# Fitting a helical minibinder to an LRAT domain-containing protein

This site poses a mixed chemical problem: a binder has to cover exposed aromatic rings and a patch of small, largely nonpolar side chains while accommodating the charges around them. The target is an LRAT domain-containing protein from Eleutherozoa, and the binder is a 71-residue helical miniprotein. Every structure and binding outcome here is computed, not measured.

Target sequence: MGNVQNRFTSVDKVLLKCEPGDLIEILHPHSSFNHWAVYVGEGTVIHVRQPWIRRESLQSAAGLGRENYCAKLVRINNYKHIRVLKQAPQSAQKIVESAKEQLGMEWYNMQFYGCEMFAVRCRFGVKVDIWKEFYKSTEIERPSDTAVALSNPLVTYGHQQHEF

Starting binder: QDLNRELDFDEFSETAKRDLTERLKALGGDSDDDFDLMQSIFKTLFEVYVLFQKNGRRFTLATFREVAARL

Predicted complex (target, then binder):
């Protein structure tokens, strides 16, 4: 009885199922960090896309029209943040209104880490630092091999290997 | 600045924000790839910070500088 999650699939398949207020996760195949957007209806999303918050088709948000375009897979993911925040999302109307109120604003707040924090803020109606909430809840995935290597400065020598 | 001062999460987060903002500015800061890179670097810094906390090790400003320099 494993965790039932939506699979990453084509934009066209997601567009058949998504409803205004849904959060869309866009797969970044060579990064540990995916992109997030708020679905606002009629095939469009609002999201942080450097340097501002903008509205565009989900196809465009998934990379259509970018140089070296690869069709990115997407999914509806309304559940990642519920485990940590333990509160109900806002109504679909309020989620969409929150996203629309921010159109055209420049997004420089790295504390909230761009696209994911924007989407969560719209959906739940609160200023939350989801990384702080993950830290408090101990909801940490296995650390990357890079993080493990960086956490151990004494590995490089065979002499005693003590921390002094 | 006190390099031996241990950073709590809020201090870690503000230190990371400043570092990543400076990196973003150095890159020109106007592409999705640049923002994606900064977010990936933050995720790695966060994972290192958590590893230190779980193992009872002090994460100081000096620790931050050493880890960030390798990213």
């Amino acid at each position: 009885m494993g965790n039932v999650q939506n699979r990453f699939t084509s934009v066209d398949k997601v567009l058949l199922k998504c409803e205004p207020g849904d959060l869309i996760e866009i797969l970044h195949p060579h990064s540990s960090f995916n992109h997030w957007a708020v679905y606002v209806g009629e095939g469009t999303v609002i999201h942080v896309r450097q340097p501002w918050i903008r509205r565009e088709s989900l196809q465009s948000a998934a990379g259509l029209g970018r140089e070296n375009y690869c069709a990115k897979l997407v999914r509806i993911n309304n559940y990642k943040h519920i485990r940590v925040l333990k509160q109900a999302p806002q109504s679909a109307q309020k989620i969409v209104e929150s996203a629309k109120e921010q159109l055209g604003m420049e997004w420089y707040n790295m504390q909230f880490y761009g696209c994911e924090m924007f989407a969560v803020r719209c959906r739940f109606g609160v200023k939350v630092d989801i990384w702080k909430e993950f830290y408090k809840s101990t909801e940490i995935e296995r650390p990357s091999d890079t993080a493990v290597a960086l956490s151990n400065p004494l590995v490089t020598y065979g002499h005693q290997q003590h921390e002094f | 600045q006190d390099l031996n001062r241990e950073l709590d999460f809020d201090e870690f987060s503000e230190t990371a924000k400043r570092d990543l903002t400076e990196r973003l500015k150095a890159l020109g800061g106007d592409s999705d790839d640049d923002f994606d890179l900064m977010q990936s670097i933050f995720k790695t810094l966060f994972e290192v910070y958590v590893l230190f906390q779980k193992n009872g090790r002090r994460f100081t400003l000096a620790t931050f500088r050493e880890v960030a320099a390798r990213l």

Mutations are always in the binder, and each variant is compared with the parent sequence, the best design so far.

## 1. Leu51Ile

Leu51, on helix 2, rests against target Pro143, Ala147, Val148 and Ser151. Leu51Ile is a predicted improvement and becomes the parent sequence. Isoleucine touches the same residues, so its branching may simply fit them better.

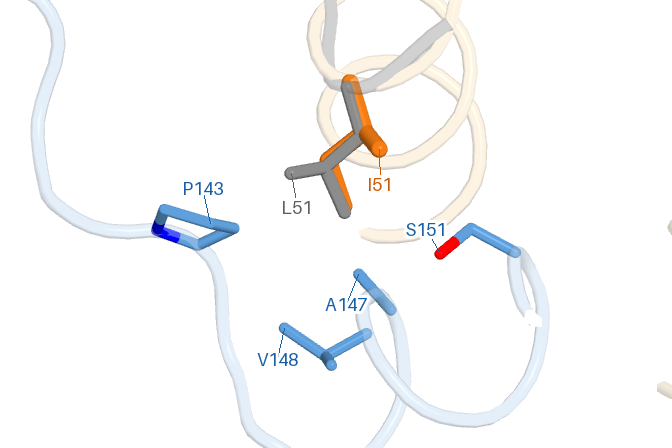
Leu51Ile, with the old side chain gray, the new one orange and target Pro143, Ala147, Val148 and Ser151 blue. The close-ups each come from a single predicted structure, whose polar contacts are dashed; the text goes by what most predictions agree on, which may be fewer bonds.

## 2. Ser13Lys/Lys17Ser/Phe46Tyr

On helix 1, Ser13 grazes target Asp129 and Lys17 meets target Gln111; Phe46, on helix 2, contacts target Trp131, Phe134 and Tyr135. Introduce these mutations and predicted binding improves, so all three stay.

Lys13 forms a salt bridge with target Asp129 and lies against target Tyr113, while Ser17 makes only glancing contact. Tyr46 hydrogen-bonds to the backbone of target Trp131. Either new polar contact could contribute.

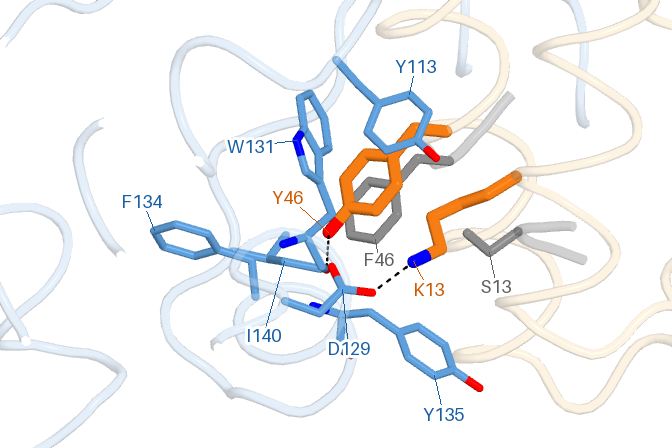
Phe46Tyr and Ser13Lys with target Tyr113, Asp129, Trp131 and Tyr135.

## 3. Leu20Phe/Asp32Asn/Phe35Tyr

Leu20 and Phe35 both touch target Phe112, and Asp32 pairs with target Arg49 and Arg66. These mutations severely compromise predicted affinity. No reliable pose emerges, so lost charge and crowding are only possible explanations.

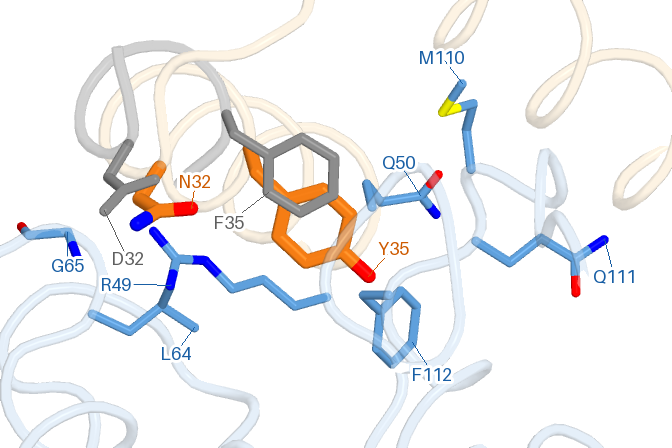
Phe35Tyr and Asp32Asn with target Arg49, Gln50 and Phe112.

## 4. Phe9Leu/Ser17Asn/Gln39Met

Phe9 contacts target Trp131 and Lys132, Ser17 is scarcely engaged, and Gln39 meets target Phe33 and Phe112. The set is predicted to fall far short of the parent sequence. The binder shifts, Leu9 loses target Lys132, and Tyr46 loses its backbone hydrogen bond. No single mutation can be blamed.

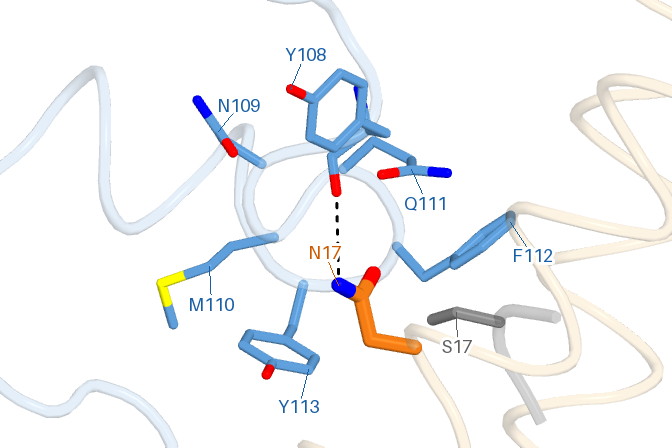
Ser17Asn with target Asn109, Met110, Phe112 and Tyr113.

## 5. Asp10Gly/Glu47Phe/Arg57Asn

Asp10 pairs with target Lys132, Glu47 hydrogen-bonds to target Ser144, and loop residue Arg57 bonds to the backbone of target Ser151. The computed call is much worse. All these polar links disappear, and Phe47's contact with target Glu141 and Pro143 apparently cannot compensate.

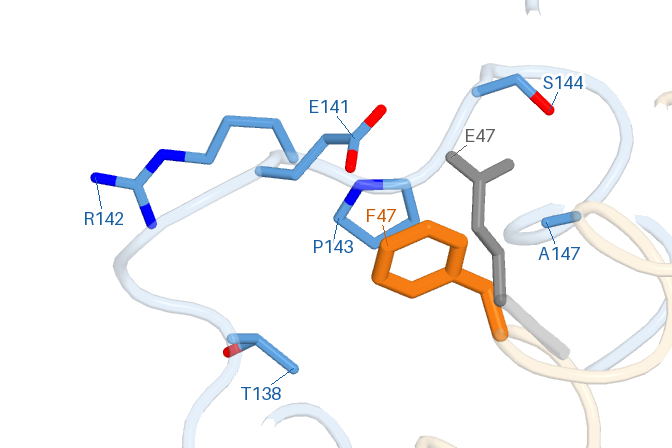
Glu47Phe with target Glu141, Pro143 and Ser144.

## 6. Ser17Leu/Phe52Ala/Arg70Ala

Ser17 sits at the interface edge, Phe52 touches target Ser151, and Arg70, on helix 3, contacts target Leu150 and bonds to its backbone. Think of this set as a large downgrade to predicted binding. The binder cannot be placed reliably; trimming two large side chains may remove needed support.

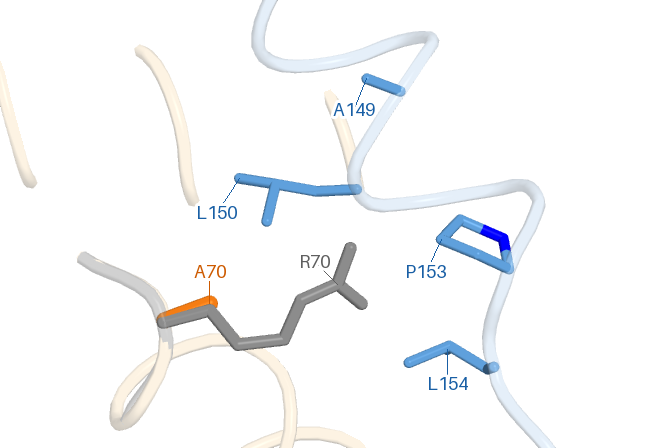
Arg70Ala, overlaid on the parent pose, with target Leu150 and Pro153.

## 7. Tyr49Phe

Tyr49, on helix 2, lies against target Tyr135. Tyr49Phe brings essentially no predicted change and is not kept. The contact persists, suggesting that the hydroxyl adds little.

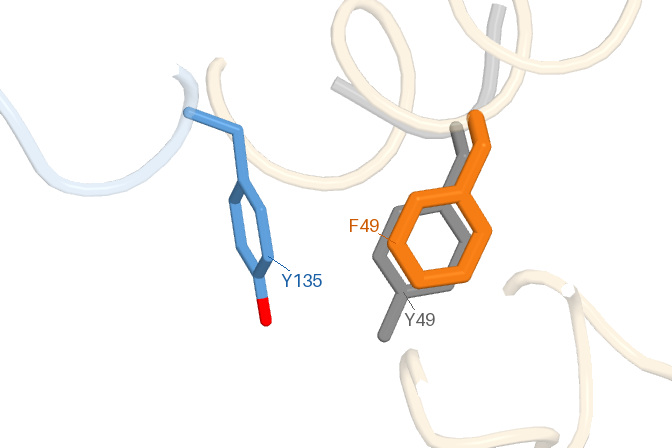
Tyr49Phe with target Tyr135.

## 8. Lys13Gln/Glu47Asp/Lys54Leu

Lys13 pairs with target Asp129, Glu47 bonds to target Ser144, and Lys54 brushes target Ile140. Make these changes and you get a steep decline in predicted binding. Gln13 offers a hydrogen bond in place of the salt bridge. Asp47 keeps its charge but loses target Ser144, probably because it is one carbon shorter.

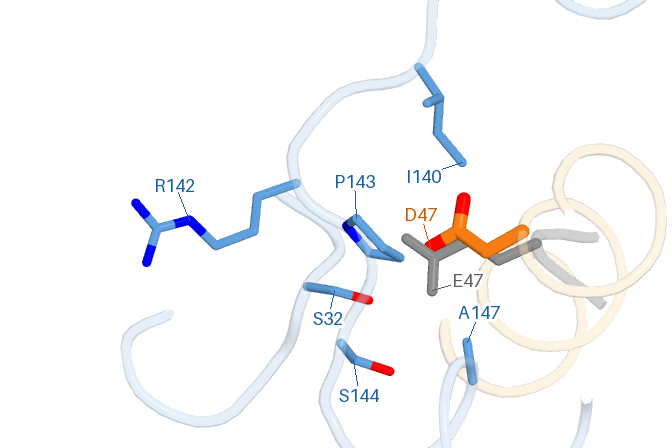
Glu47Asp with target Pro143, Ser144 and Ala147.

## 9. Phe35His/Gln39Val/Gln53Leu

Along helix 2, Phe35 contacts target Gln50, Gln111 and Phe112, Gln39 meets target Phe33 and Phe112, and Gln53 hydrogen-bonds to target Tyr135. The mutations weaken predicted affinity. His35 gains a bond to the backbone of target Gln111, but Val39 loses target Phe33 and Leu53 cannot keep the hydrogen bond. Those losses may outweigh the gain.

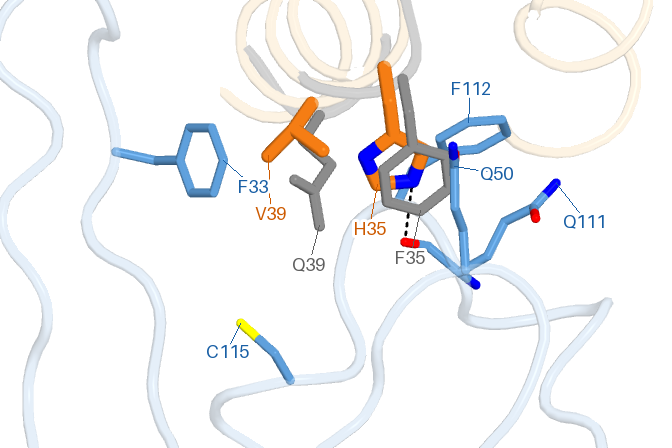
Phe35His and Gln39Val with target Phe33, Gln50, Gln111 and Phe112.

## 10. Leu24His/Asp36Arg/Val48Ala

Leu24 touches target Phe112, Asp36 meets target His28, and Val48 covers target Ala147, Leu150 and Ser151. In the predictions, this set badly underperforms the parent sequence. Arg36 hydrogen-bonds to target His28, but His24 disengages and Ala48 reaches only target Ala147. Reduced nonpolar packing is a plausible cause.

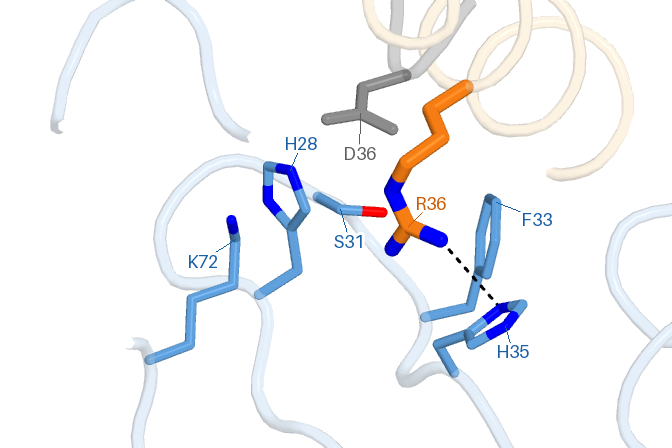
Asp36Arg with target His28, Phe33 and Lys72.

## 11. Phe9Tyr/Tyr49Phe/Gln53Lys

Phe9 rests on target Trp131 and Lys132, while Tyr49 and Gln53 contact target Tyr135. The predicted verdict is better, and this becomes the parent sequence.

Tyr9 hydrogen-bonds to target Tyr113 and Asp129 and also reaches target Tyr135, which Phe49 and Lys53 still touch. Since Tyr49Phe alone is neutral, the new hydroxyl at position 9 is an attractive explanation, though Lys53 may contribute.

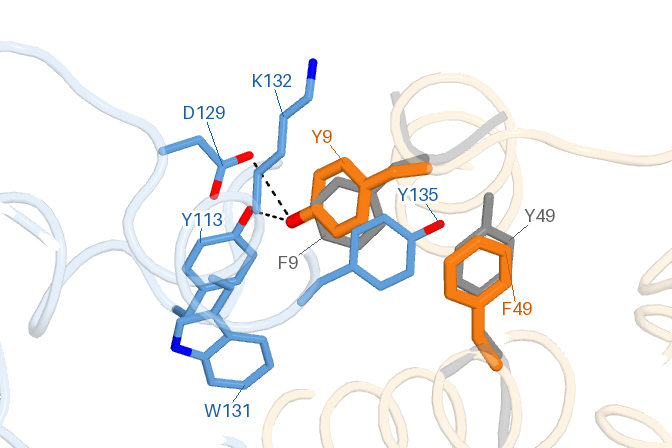
Phe9Tyr and Tyr49Phe with target Tyr113, Asp129 and Tyr135.

## 12. Asp10Gln

Asp10, on helix 1, forms a salt bridge with target Lys132. Consider Asp10Gln a major downgrade to modelled binding. Gln10 finds no lasting partner, and neighboring Tyr9 loses its bond to target Tyr113. With only one residue changed, this is good reason to think the charge pair matters.

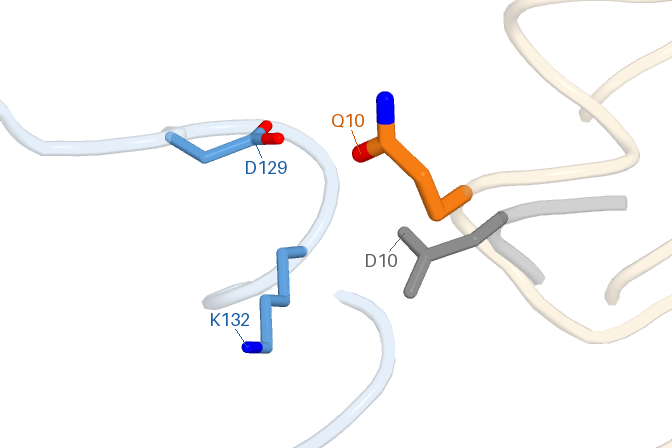
Asp10Gln with target Asp129 and Lys132.

## 13. Asp32Asn/Phe49Glu/Arg70Lys

Asp32 pairs with target Arg49, Phe49 touches target Tyr135, and Arg70 leans on target Leu150. The prediction is a large regression, with no dependable pose to inspect. Asp32Asn also appears in variant 3, which casts suspicion on losing that charge without isolating it.

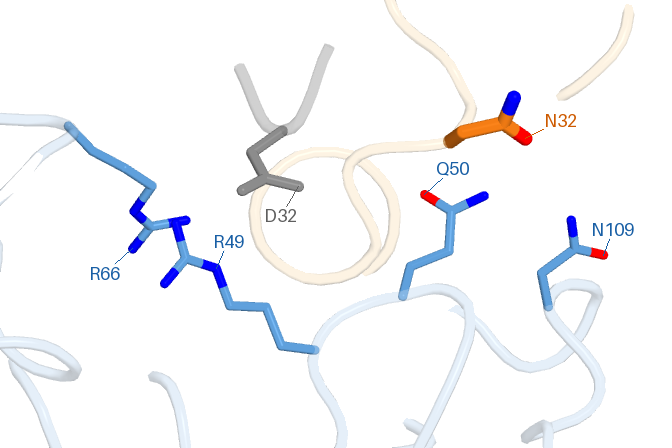
Asp32Asn, overlaid on the parent pose, with target Arg49 and Arg66.

## 14. Phe35Asn

Phe35, early in helix 2, sits against target Gln50 and Phe112. Introduce asparagine and predicted binding drops sharply. The binder has no convincing placement, but a small polar amide presumably cannot replace the ring's broad packing surface.

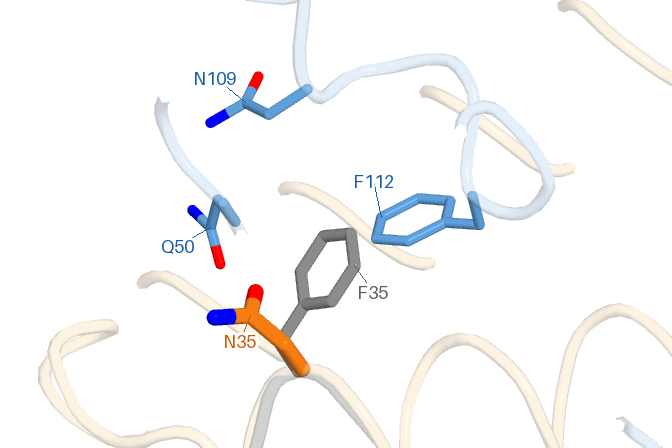
Phe35Asn, overlaid on the parent pose, with target Gln50 and Phe112.

## 15. Tyr9Asn/Gln39Tyr/Phe49Trp

Tyr9 bonds to target Tyr113 and Asp129, Gln39 bonds to the backbone of target Phe112, and Phe49 contacts target Tyr135. These mutations heavily compromise expected affinity. The pose is too uncertain to explain why; removing one ring while adding bulk elsewhere could spoil the fit.

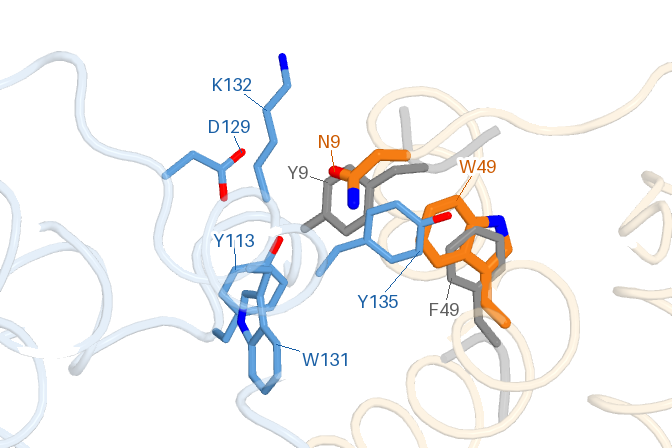
Tyr9Asn and Phe49Trp with target Tyr113, Asp129 and Tyr135.

## 16. Asp34Ala/Asp36Glu/Phe52Tyr

On helix 2, Asp34 has no stable target partner, Asp36 now pairs with target Arg66, and Phe52 touches target Ser151. This set is predicted to outperform the parent sequence and replaces it.

Glu36 forms salt bridges with target Arg66 and Lys72 and hydrogen-bonds to target His28. Binder Asp33 also picks up target Arg66, although Tyr9 loses target Asp129 and Trp131. Ala34 and Tyr52 gain no partners, so glutamate's longer reach is the likeliest, though unisolated, reason.

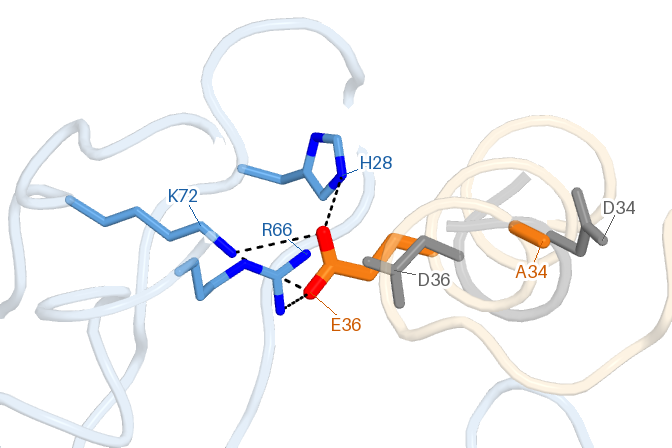
Asp36Glu and Asp34Ala with target His28, Arg66 and Lys72.

## 17. Phe42Glu/Glu66Gln/Arg70Lys

Phe42 nestles among target Phe112, Tyr113 and Trp131; on helix 3, Glu66 is unengaged and Arg70 touches target Leu150. The computed call is worse. Glu42 bonds to the backbone of target Phe112 but loses target Tyr113, while contacts at the other two positions are unchanged. Placing a charge among aromatic rings is probably costly.

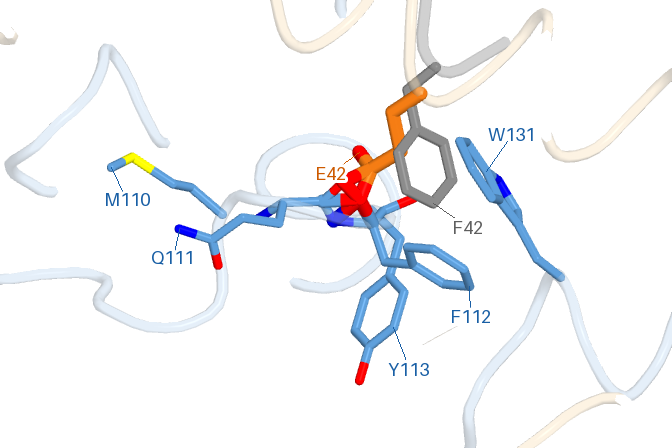
Phe42Glu with target Phe112, Tyr113 and Trp131.

## 18. Asp10Glu/Tyr46Ile/Ile51Tyr

Asp10 pairs with target Lys132, Tyr46 bonds to the backbone of target Trp131, and Ile51 sits in the patch around target Ala147. This amounts to a severe downgrade in predicted binding. The binder shifts, both polar links vanish, and Glu10 lands near the like-charged target Asp129. Tyr51 loses target Ala147, perhaps because it is too bulky.

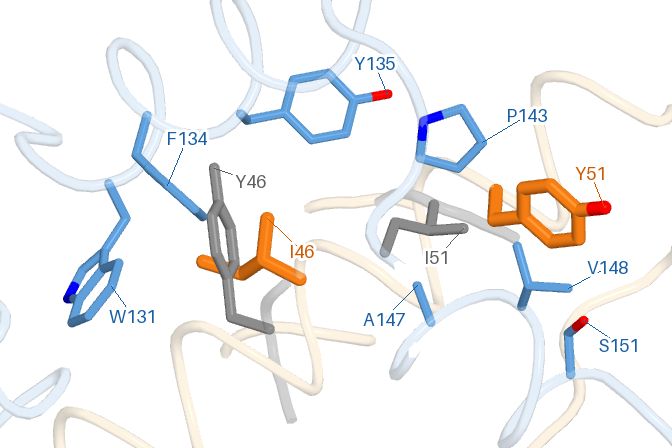
Ile51Tyr and Tyr46Ile with target Trp131, Tyr135, Pro143 and Ala147.

## 19. Tyr46Phe

Tyr46 lies against target Trp131 and Tyr135 and hydrogen-bonds to the former's backbone. Tyr46Phe is a predicted regression, so tyrosine stays. Phe46 still touches both rings and adds target Phe134, but the bond is gone. This isolates the hydroxyl and suggests that it also helps in variant 2.

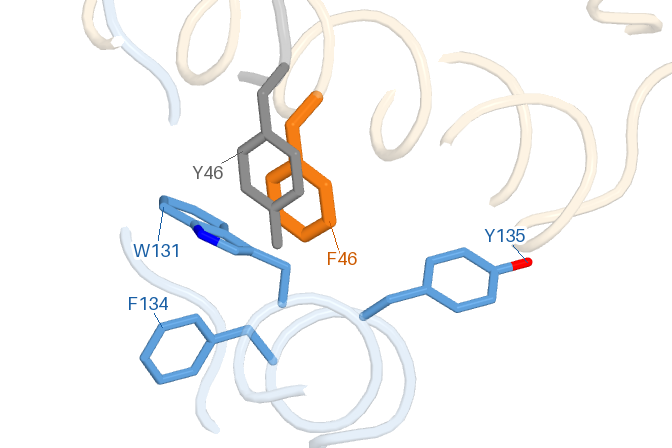
Tyr46Phe with target Trp131, Phe134 and Tyr135.

## What this target wants

The best design is variant 16, which also inherits the mutations of variants 1, 2 and 11. It is predicted to bind far better than the start.

Final binder: QDLNRELDYDEFKETASRDLTERLKALGGDSDDAFELMQSIFKTLYEVFVIYKKNGRRFTLATFREVAARL

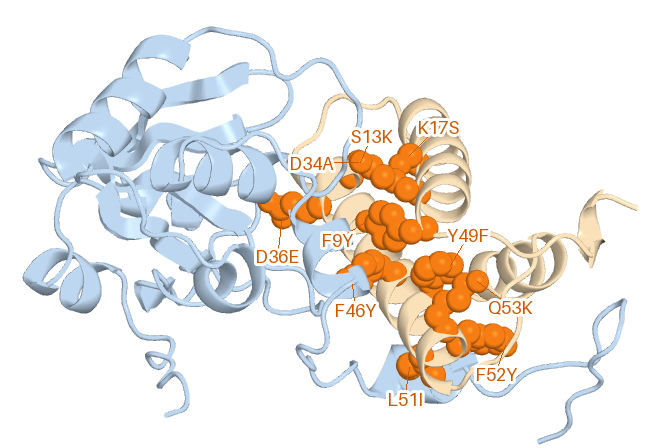
The final complex, with the target pale blue, the binder pale orange and side chains that differ from the start as orange spheres.

The predictions favor aromatic side chains along binder helix 2: Phe35 and Phe42 against target Phe112, and Tyr46 against target Trp131. A hydroxyl helps at position 46, where it has a partner, but seems dispensable at 49. Further along, isoleucine is preferred to leucine at 51, where it joins Val48 against target Ala147.

Around this core, they favor polar groups of suitable charge and length. Asp10 opposite target Lys132 has the most direct support. Combined mutations also point to Tyr9 near target Tyr113, Lys13 opposite target Asp129, Glu47 reaching target Ser144, and Asp32 and Glu36 facing the target's Arg49, Arg66 and Lys72.

The predictions argue most clearly against a neutral amide at binder position 10, a small polar residue at 35 and loss of the hydroxyl at 46. Less certainly, they disfavor charging position 42, neutralizing 32, shortening 47 or 48, and putting a bulky ring at 51.